# Editing a nanobody against peptidyl-tRNA hydrolase

The surface this nanobody covers combines helix, strand and loop, with hydrophobic side chains lying among polar groups and lysines. It belongs to a peptidyl-tRNA hydrolase from Bacteroidota. All structures and outcomes here are computed from models of the interface, not measured.

Target sequence: MANNEPKQVLVWRADLRNSNGQKVRTGKIAAQLAHASLGAILNYNLCDYTKLPTPVRQWLEGRFTKICVSVDSEHELLEIYNKAIQTGINVKLIKDAGLTEFNGVPTLTCLCLGPDYPSVIDPITSHLRLL

Starting nanobody: DVQLVESGGGLVHPGGSLRLSCAASGRTFSIQTMGWFRQAPGKDREFVAAIDLDVDITYYADSVQGRFTISRDNDKNSVYLQMNSLKPEDTAVYYCAAKHGTIGVFKPEYYDYWGRGTQVTVSS

Co-folded model of the target and the binder:
Amino acid sequence: MANNEPKQVLVWRADLRNSNGQKVRTGKIAAQLAHASLGAILNYNLCDYTKLPTPVRQWLEGRFTKICVSVDSEHELLEIYNKAIQTGINVKLIKDAGLTEFNGVPTLTCLCLGPDYPSVIDPITSHLRLL
Amino acid sequence: DVQLVESGGGLVHPGGSLRLSCAASGRTFSIQTMGWFRQAPGKDREFVAAIDLDVDITYYADSVQGRFTISRDNDKNSVYLQMNSLKPEDTAVYYCAAKHGTIGVFKPEYYDYWGRGTQVTVSS
Repeated sequence: MANNEPKQVLVWRADLRNSNGQKVRTGKIAAQLAHASLGAILNYNLCDYTKLPTPVRQWLEGRFTKICVSVDSEHELLEIYNKAIQTGINVKLIKDAGLTEFNGVPTLTCLCLGPDYPSVIDPITSHLRLL
Repeated sequence: DVQLVESGGGLVHPGGSLRLSCAASGRTFSIQTMGWFRQAPGKDREFVAAIDLDVDITYYADSVQGRFTISRDNDKNSVYLQMNSLKPEDTAVYYCAAKHGTIGVFKPEYYDYWGRGTQVTVSS
């Protein structure tokens, strides 16, 4: 049981609809969340592995634990982003260009927090529904 | 590497305005955050404003909120700081800074690249 195991928490905007008013296709959601997960790690200087924060290195050496949760608005997504910035928690926010799915309007779709310990991330995300 | 060059500093009366510019050149493709810091004589370098270039989200120190505006051009090579309603307390050398990612956006030690600074003086 990995209660203190470092994790990423991915947050999807479940309110998003494509140009036809339908839910975003599963493949697009998966690609956006993958982008967020990768982007969050690329916030670090991976060339100097030994200087990575301990939870980041532990996550990279482990099983890449990820928890996916959702919010229902851009406002809620931005509240999470801003809280992470203010408290120094690593975050990557994704803006999709919107060319095929969102009527050409650039759209904030998701974000990734961490990797970090649950005690650091959970205050921000523990109330959110699992995706 | 990345080079940052500030311009637009000067002397202005209280209540006046200045616009600072920062031009980035070199290997800029991986820069995600640009910001402004300032340092008054005898004080530590302090955060003024930053912008996340991927999502165009901006942050300001409480002391400049509502008076200063950070912006950028579309190619992410330049950022600007519009400074309105200037006060004598705003007198400082203003530094442009850039970094990867968003970790430590308010902390100068997390920024990888720095300009040489431009003087802003607010005086009668």

Numbering runs sequentially along each chain, without an antibody numbering scheme. Every edit is in the nanobody, and each trial is compared with the parent, the best design up to that point.

## Trial 1: Phe106Thr

Phe106, in CDR3, rests against Ile85 and Gln86 on a target helix. What happens when threonine replaces it?

Prediction: The edit is predicted to impair binding, and the parent stays. Thr106 keeps no lasting contact with the target, probably because it is too short to cover the helix surface that the ring reaches.

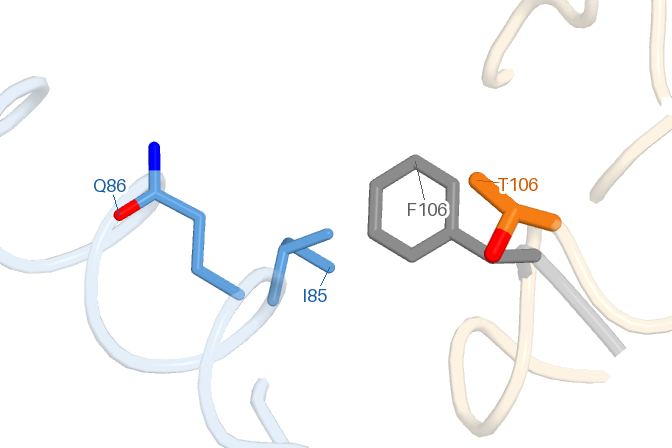
Phe106Thr beside target Ile85 and Gln86, with the old side chain in gray, the new one in orange and target residues in blue. Each close-up shows one of several predicted models, with close polar atoms joined by dashes; the text goes by what most predictions agree on, which may be fewer bonds.

## Trial 2: Lys107Arg

Lys107, in CDR3, has no stable contact with the target. Does arginine make a difference?

Prediction: Predicted affinity is essentially unchanged, so lysine stays. Arg107 finds no partner either, as might be expected of a swap that preserves charge away from the contact surface.

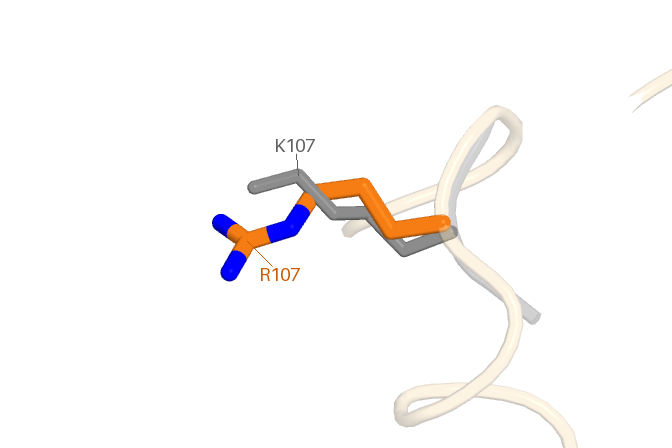
Lys107Arg, with no target residue near enough to be drawn.

## Trial 3: His100Arg

His100, in CDR3, only grazes target Asn43. How does arginine fare here?

Prediction: The edit is predicted to improve binding and joins the parent. Arg100 hydrogen-bonds to the backbone of target Leu42 and Tyr44 and lies along Asn43, Tyr44 and Asn45. Its long chain and hydrogen-donating tip seem well suited to a loop with accessible backbone carbonyls.

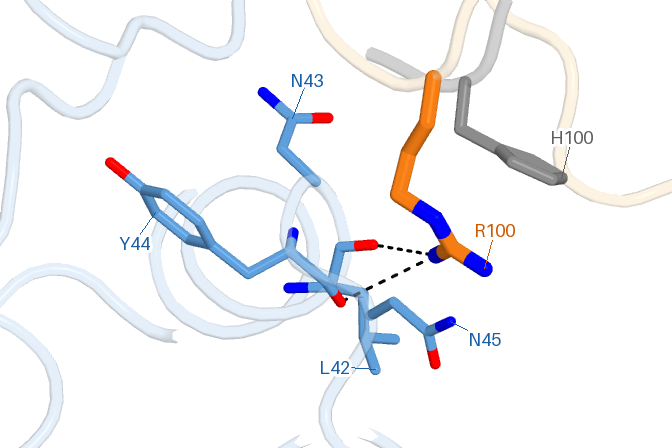
His100Arg with target Leu42, Asn43, Tyr44 and Asn45.

## Trial 4: Arg100Ser

Arg100 spans the target stretch from Leu42 to Asn45. What does serine do in its place?

Prediction: Predicted affinity decreases, and arginine is retained. Ser100 hydrogen-bonds to the backbone of target Asn43 but loses the broad contact along the loop. A hydrogen bond alone apparently cannot replace that coverage.

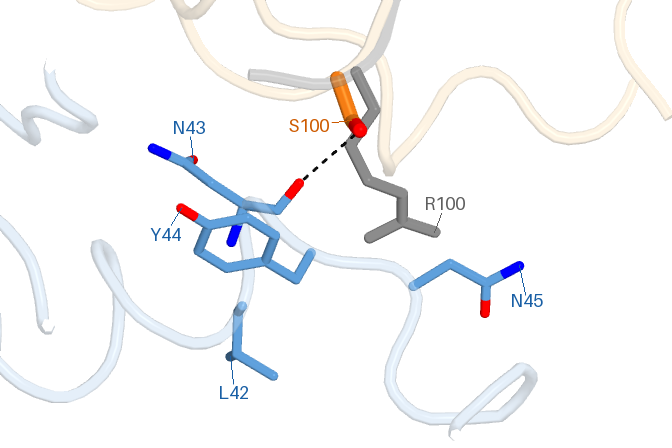
Arg100Ser with target Leu42, Asn43, Tyr44 and Asn45.

## Trial 5: Thr102Gly + Pro108Leu

In CDR3, Thr102 sits against target Ile85 and hydrogen-bonds to the backbone of Val91, while Pro108 makes no regular contact. What follows from glycine and leucine at these positions?

Prediction: The predicted effect is negative, and neither edit is kept. Gly102 only brushes target Asn43 and Ile85, and Leu108 stays out of contact. Nanobody Arg100 also loses its bond to target Leu42 and its packing against Tyr44. Losing threonine's contacts is a plausible cause, though replacing proline could also reshape the loop.

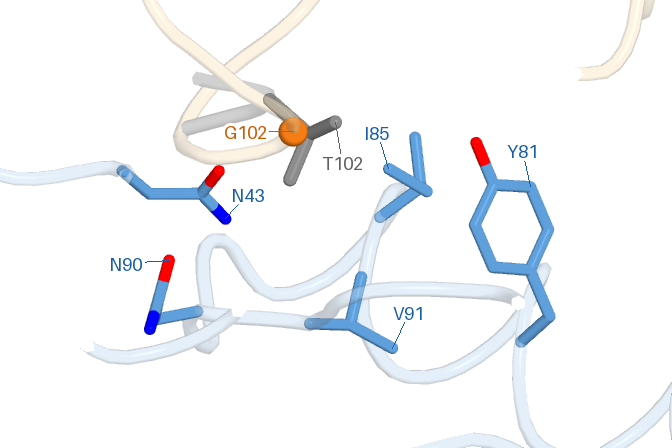
Thr102Gly with target Asn43, Tyr81, Ile85, Asn90 and Val91.

## Trial 6: Gln32Glu + Thr102Met

In this parent, Gln32 of CDR1 lightly touches target Asn43 and Lys92, and Thr102 engages Ile85 and Val91. How do glutamate and methionine compare?

Prediction: The predicted effect is neutral, so the parent stands. Glu32 forms a salt bridge with target Lys92, while Met102 keeps the Ile85 contact but loses the Val91 bond. Nanobody Tyr59 shifts its hydrogen bond from target Tyr81 to Asn82, and nanobody Arg100 stops packing against Tyr44. Gains and losses may cancel.

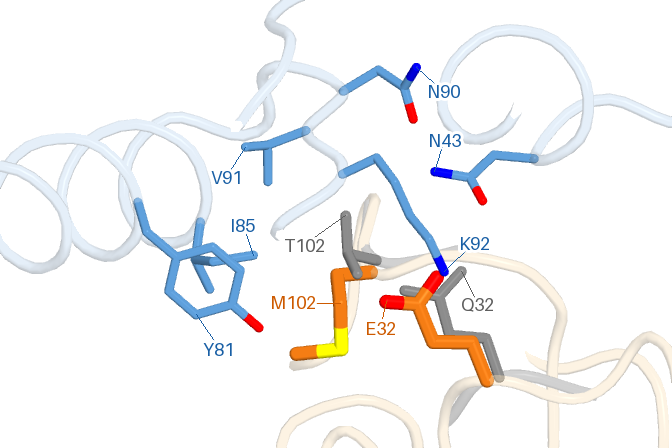
Thr102Met + Gln32Glu with target Asn43, Tyr81, Ile85, Asn90, Val91 and Lys92.

## Trial 7: Gln32Asn + Ile103Gln

Gln32 skims target Asn43 and Lys92, and Ile103, in CDR3, leans on Tyr44 and Asn90. What if they become asparagine and glutamine?

Prediction: Predicted affinity increases, and both edits are carried forward. Asn32 remains marginal. Gln103 preserves the contact with target Asn90 and hydrogen-bonds to Tyr44 and the backbone of Gly88. An amide plausibly suits these polar loops better than a hydrocarbon, but the pairing leaves each edit's share unknown.

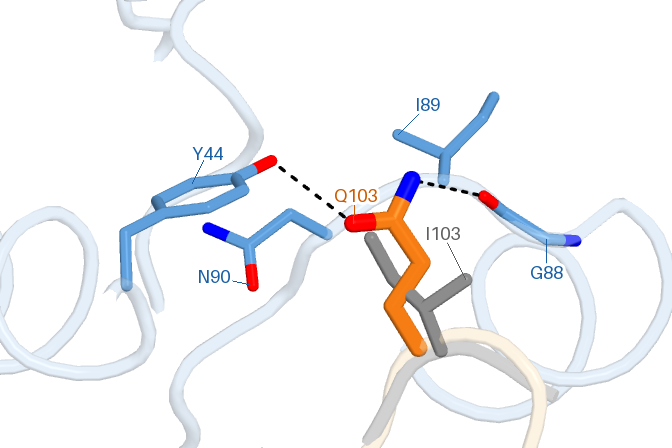
Ile103Gln with target Tyr44, Gly88, Ile89 and Asn90.

## Trial 8: Arg100Phe + Thr102Ile

Arg100 and Thr102 each combine packing with hydrogen bonding to the target backbone, at Leu42 and Val91 respectively. How do phenylalanine and isoleucine perform?

Prediction: Together they are predicted to impair binding and are dropped. Phe100 still covers target Asn43 through Asn45, and Ile102 still meets Ile85, but the backbone bonds disappear. Nanobody Gln103 gains contact with target Ile89, while nanobody Phe106 loses Gln86. The missing hydrogen bonds may explain the result, though neither edit can be singled out.

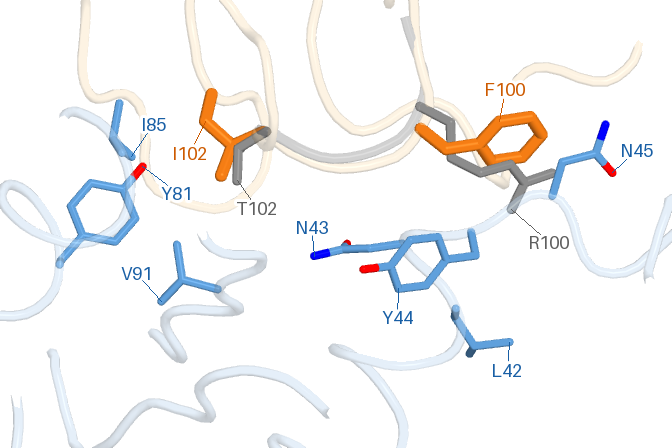
Arg100Phe + Thr102Ile with target Leu42, Asn43, Tyr44, Asn45, Tyr81, Ile85 and Val91.

## Trial 9: Gly101Ser

Gly101, in CDR3, makes only glancing contact with target Asn43. What is the effect of serine?

Prediction: Predicted affinity decreases sharply, and glycine stays. Ser101 touches Asn43 just as lightly, while neighboring nanobody Thr102 loses its packing against target Ile85. That modest change hardly explains so large a drop. The loop may need a backbone shape or close fit that glycine allows.

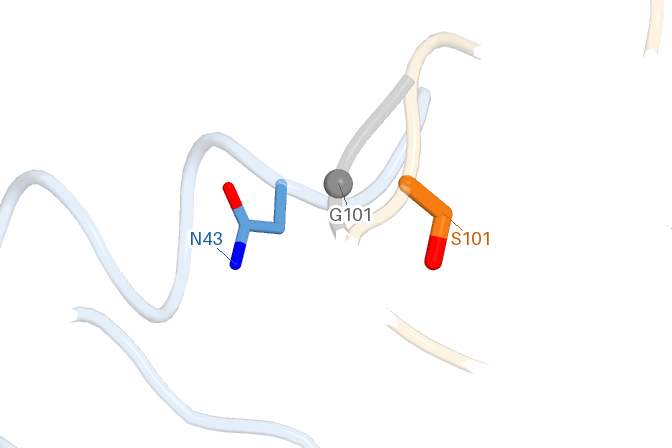
Gly101Ser beside target Asn43.

## Trial 10: Tyr59Leu

Tyr59, in CDR2, hydrogen-bonds to target Tyr81 and lies against both Tyr81 and Ile85. What does leucine change?

Prediction: The predicted effect is positive, and Leu59 enters the parent. It retains only the Ile85 contact, while nanobody Val55 regains contact with target Leu108. A smaller aliphatic side chain may let CDR2 settle more comfortably, outweighing the lost hydrogen bond.

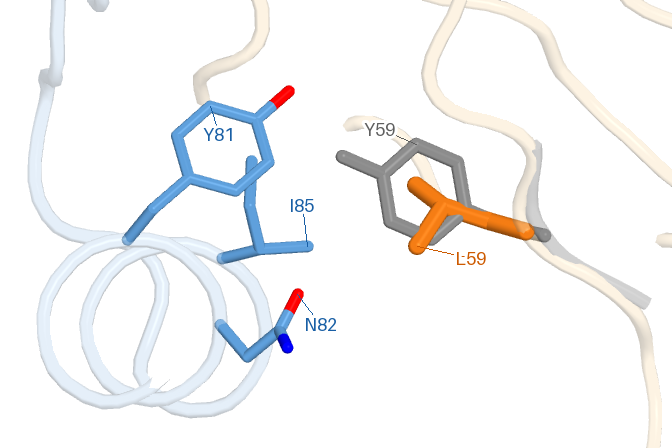
Tyr59Leu with target Tyr81, Asn82 and Ile85.

## Trial 11: Leu59Trp

Leu59 nestles against target Ile85. How does tryptophan compare?

Prediction: The edit is predicted to impair binding, so leucine remains. Trp59 reaches both Tyr81 and Ile85 on the target, so contacts alone do not explain the decline. With tyrosine and tryptophan both behind leucine, this spot seems less suited to bulky rings.

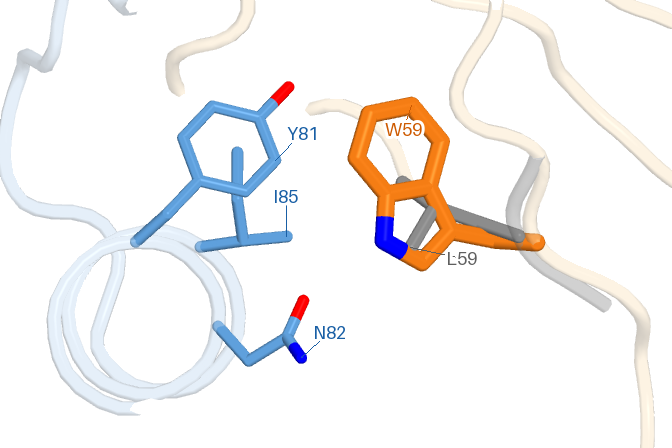
Leu59Trp with target Tyr81, Asn82 and Ile85.

## Trial 12: Gly101Gln + Gln103Thr

Gly101 grazes target Asn43, while Gln103 bonds to Tyr44 and Gly88 and rests on Asn90. What happens with glutamine at 101 and threonine at 103?

Prediction: The predicted effect is strongly negative, and the parent is unchanged. Gln101 brushes target Asn43 and Tyr44, and Thr103 contacts Ile89 and Asn90 without hydrogen bonding. Nanobody Val105 picks up target Ile85, but nanobody Thr102 loses it, and Arg100 no longer packs against target Asn43 or Tyr44. CDR3 seems to shift. The drop resembles that of Gly101Ser, although either edit could contribute.

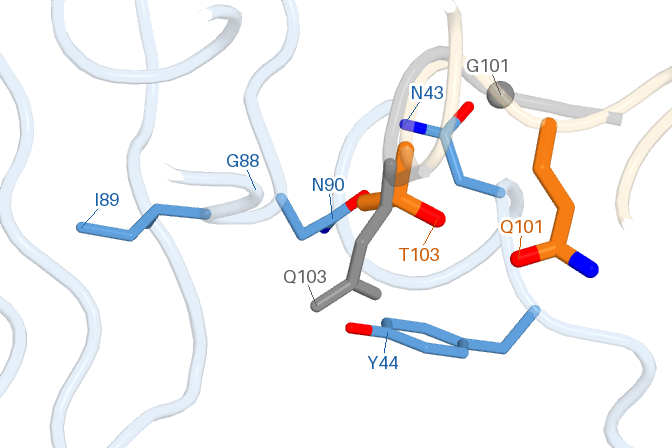
Gln103Thr + Gly101Gln with target Asn43, Tyr44, Gly88, Ile89 and Asn90.

## Trial 13: Ile57Val + Arg100His

Ile57, in CDR2, contacts target Tyr81, and Arg100 runs along Leu42 to Asn45. What do valine and histidine bring?

Prediction: Predicted affinity decreases, and both edits are discarded. Val57 touches target Leu78 and Tyr81. His100 keeps the Leu42 bond and Asn43 contact but misses Tyr44 and Asn45. Nanobody Asp56 regains a salt bridge with target Lys95, while nanobody Leu59 loses Ile85. Histidine's shorter reach fits the result of trial 3, but valine's role is unresolved.

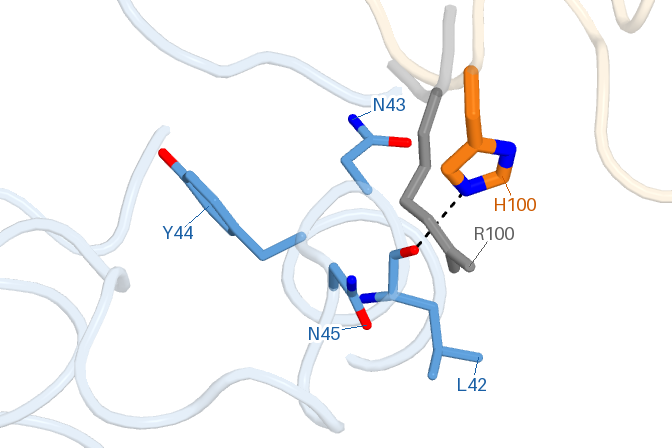
Arg100His with target Leu42, Asn43, Tyr44 and Asn45.

## Trial 14: Gly101Asn

Gly101 sits at the fringe of target Asn43. How does asparagine fare there?

Prediction: It is predicted to impair binding severely and is not kept. Asn101 lies against target Asn43 and hydrogen-bonds to its backbone. These added contacts do not explain the loss, which may instead reflect strain or crowding in the loop.

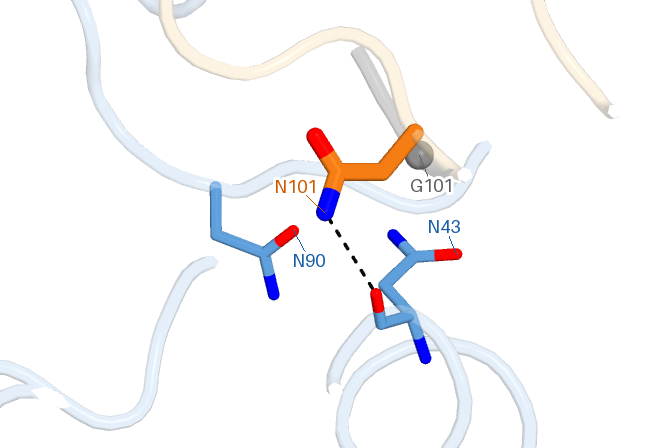
Gly101Asn with target Asn43 and Asn90.

## Trial 15: Gln103Trp

Gln103 links target Tyr44 and the Gly88 backbone through hydrogen bonds and also touches Asn90. What does tryptophan do here?

Prediction: The predicted effect is negative, so glutamine stays. Trp103 covers target Asn43, Tyr44 and Asn90 but forms no hydrogen bonds. This single edit supports the inference that well-placed polar groups matter more here than bulk.

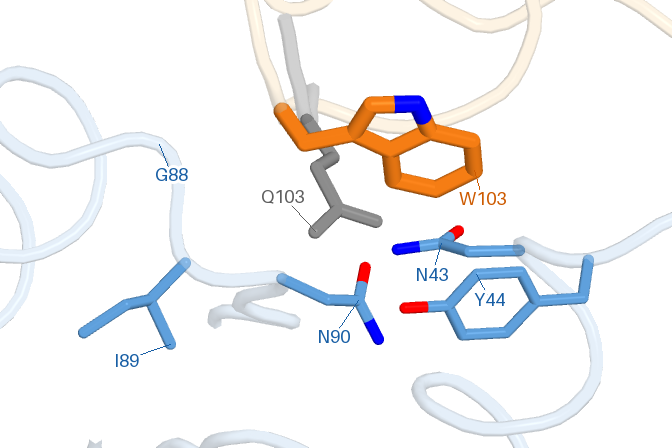
Gln103Trp with target Asn43, Tyr44, Gly88, Ile89 and Asn90.

## Trial 16: Gly101Glu

Gly101 has only its faint contact with target Asn43. What follows when it becomes glutamate?

Prediction: Predicted affinity decreases steeply, and the edit is rejected. The modelled binding arrangement is too uncertain for contacts to be assigned. Since uncharged replacements also fare poorly, the loss of glycine is a likelier common cause than charge.

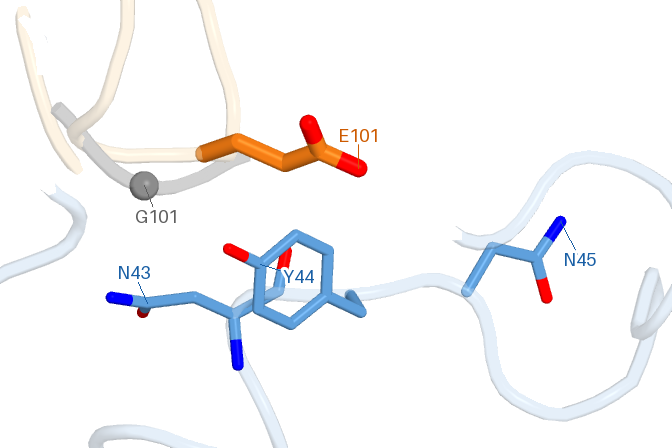
Gly101Glu with target Asn43, Tyr44 and Asn45.

## Trial 17: Asp52Gly + Thr102Glu

Asp52, in CDR2, hydrogen-bonds to target Tyr81, and Thr102 engages Ile85 and the Val91 backbone. How do glycine at 52 and glutamate at 102 perform?

Prediction: The pair is predicted to impair binding greatly, and the parent stands. Gly52 loses touch with the target. Glu102 bonds to target Tyr81 and lies against Tyr81 and Ile85 but gives up Val91, while nanobody Leu59 loses Ile85. Removing Asp52's bond and placing a charge beside a hydrophobic patch could both be costly, and the trial cannot separate them.

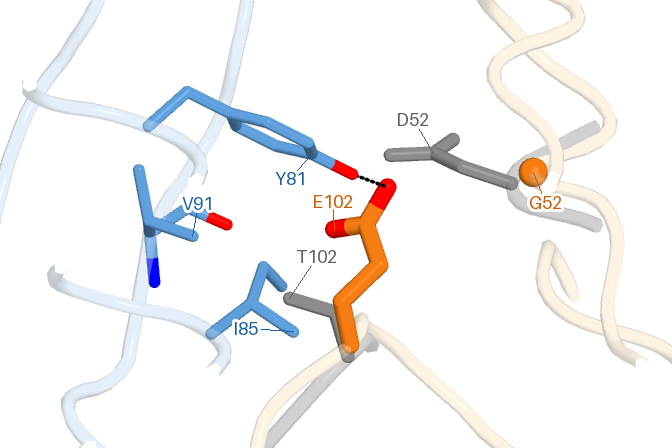
Thr102Glu + Asp52Gly with target Tyr81, Ile85 and Val91.

## The resulting design

The best design is the parent formed in trial 10, carrying Gln32Asn + Tyr59Leu + His100Arg + Ile103Gln. Its predicted affinity is far above the starting nanobody's, and its interface is modelled with confidence.

Final nanobody: DVQLVESGGGLVHPGGSLRLSCAASGRTFSINTMGWFRQAPGKDREFVAAIDLDVDITLYADSVQGRFTISRDNDKNSVYLQMNSLKPEDTAVYYCAAKRGTQGVFKPEYYDYWGRGTQVTVSS

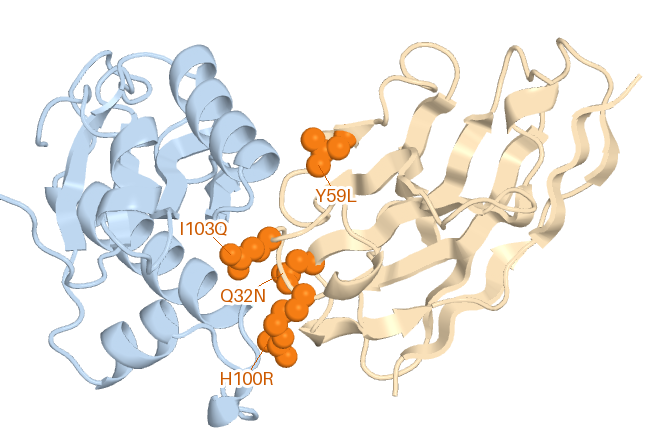
The whole final complex, with the target in pale blue, the nanobody in pale orange and side chains that differ from the start as orange spheres.

## What this target wants from a binder

Along the target's loops, the predictions favor polar side chains with reach. Nanobody Arg100 bonds to the target Leu42 backbone and covers Asn43 through Asn45, while nanobody Gln103 bridges target Tyr44 and Gly88. Between them, position 101 is best left as glycine, since every design replacing it suffers a large predicted loss.

On the target helix around Ile85, the predictions favor leucine at nanobody position 59 and the ring of Phe106. Nanobody Thr102 adds packing there and a bond to the target Val91 backbone, although its replacements appear only in paired edits.

The rest of the modelled interface rests on CDR2. Asp52 and Ile57 engage target Tyr81, Asp54 pairs with target Lys92, and Val55 sits against target Leu93, Lys95 and Leu108, with a backbone hydrogen bond to Lys95. None of these nanobody positions is tested alone.

The predictions argue against large aromatics at nanobody position 59, tryptophan at 103, and short side chains at 100 or 106. They also caution against judging an edit by added contacts alone, since those can accompany weaker predicted binding.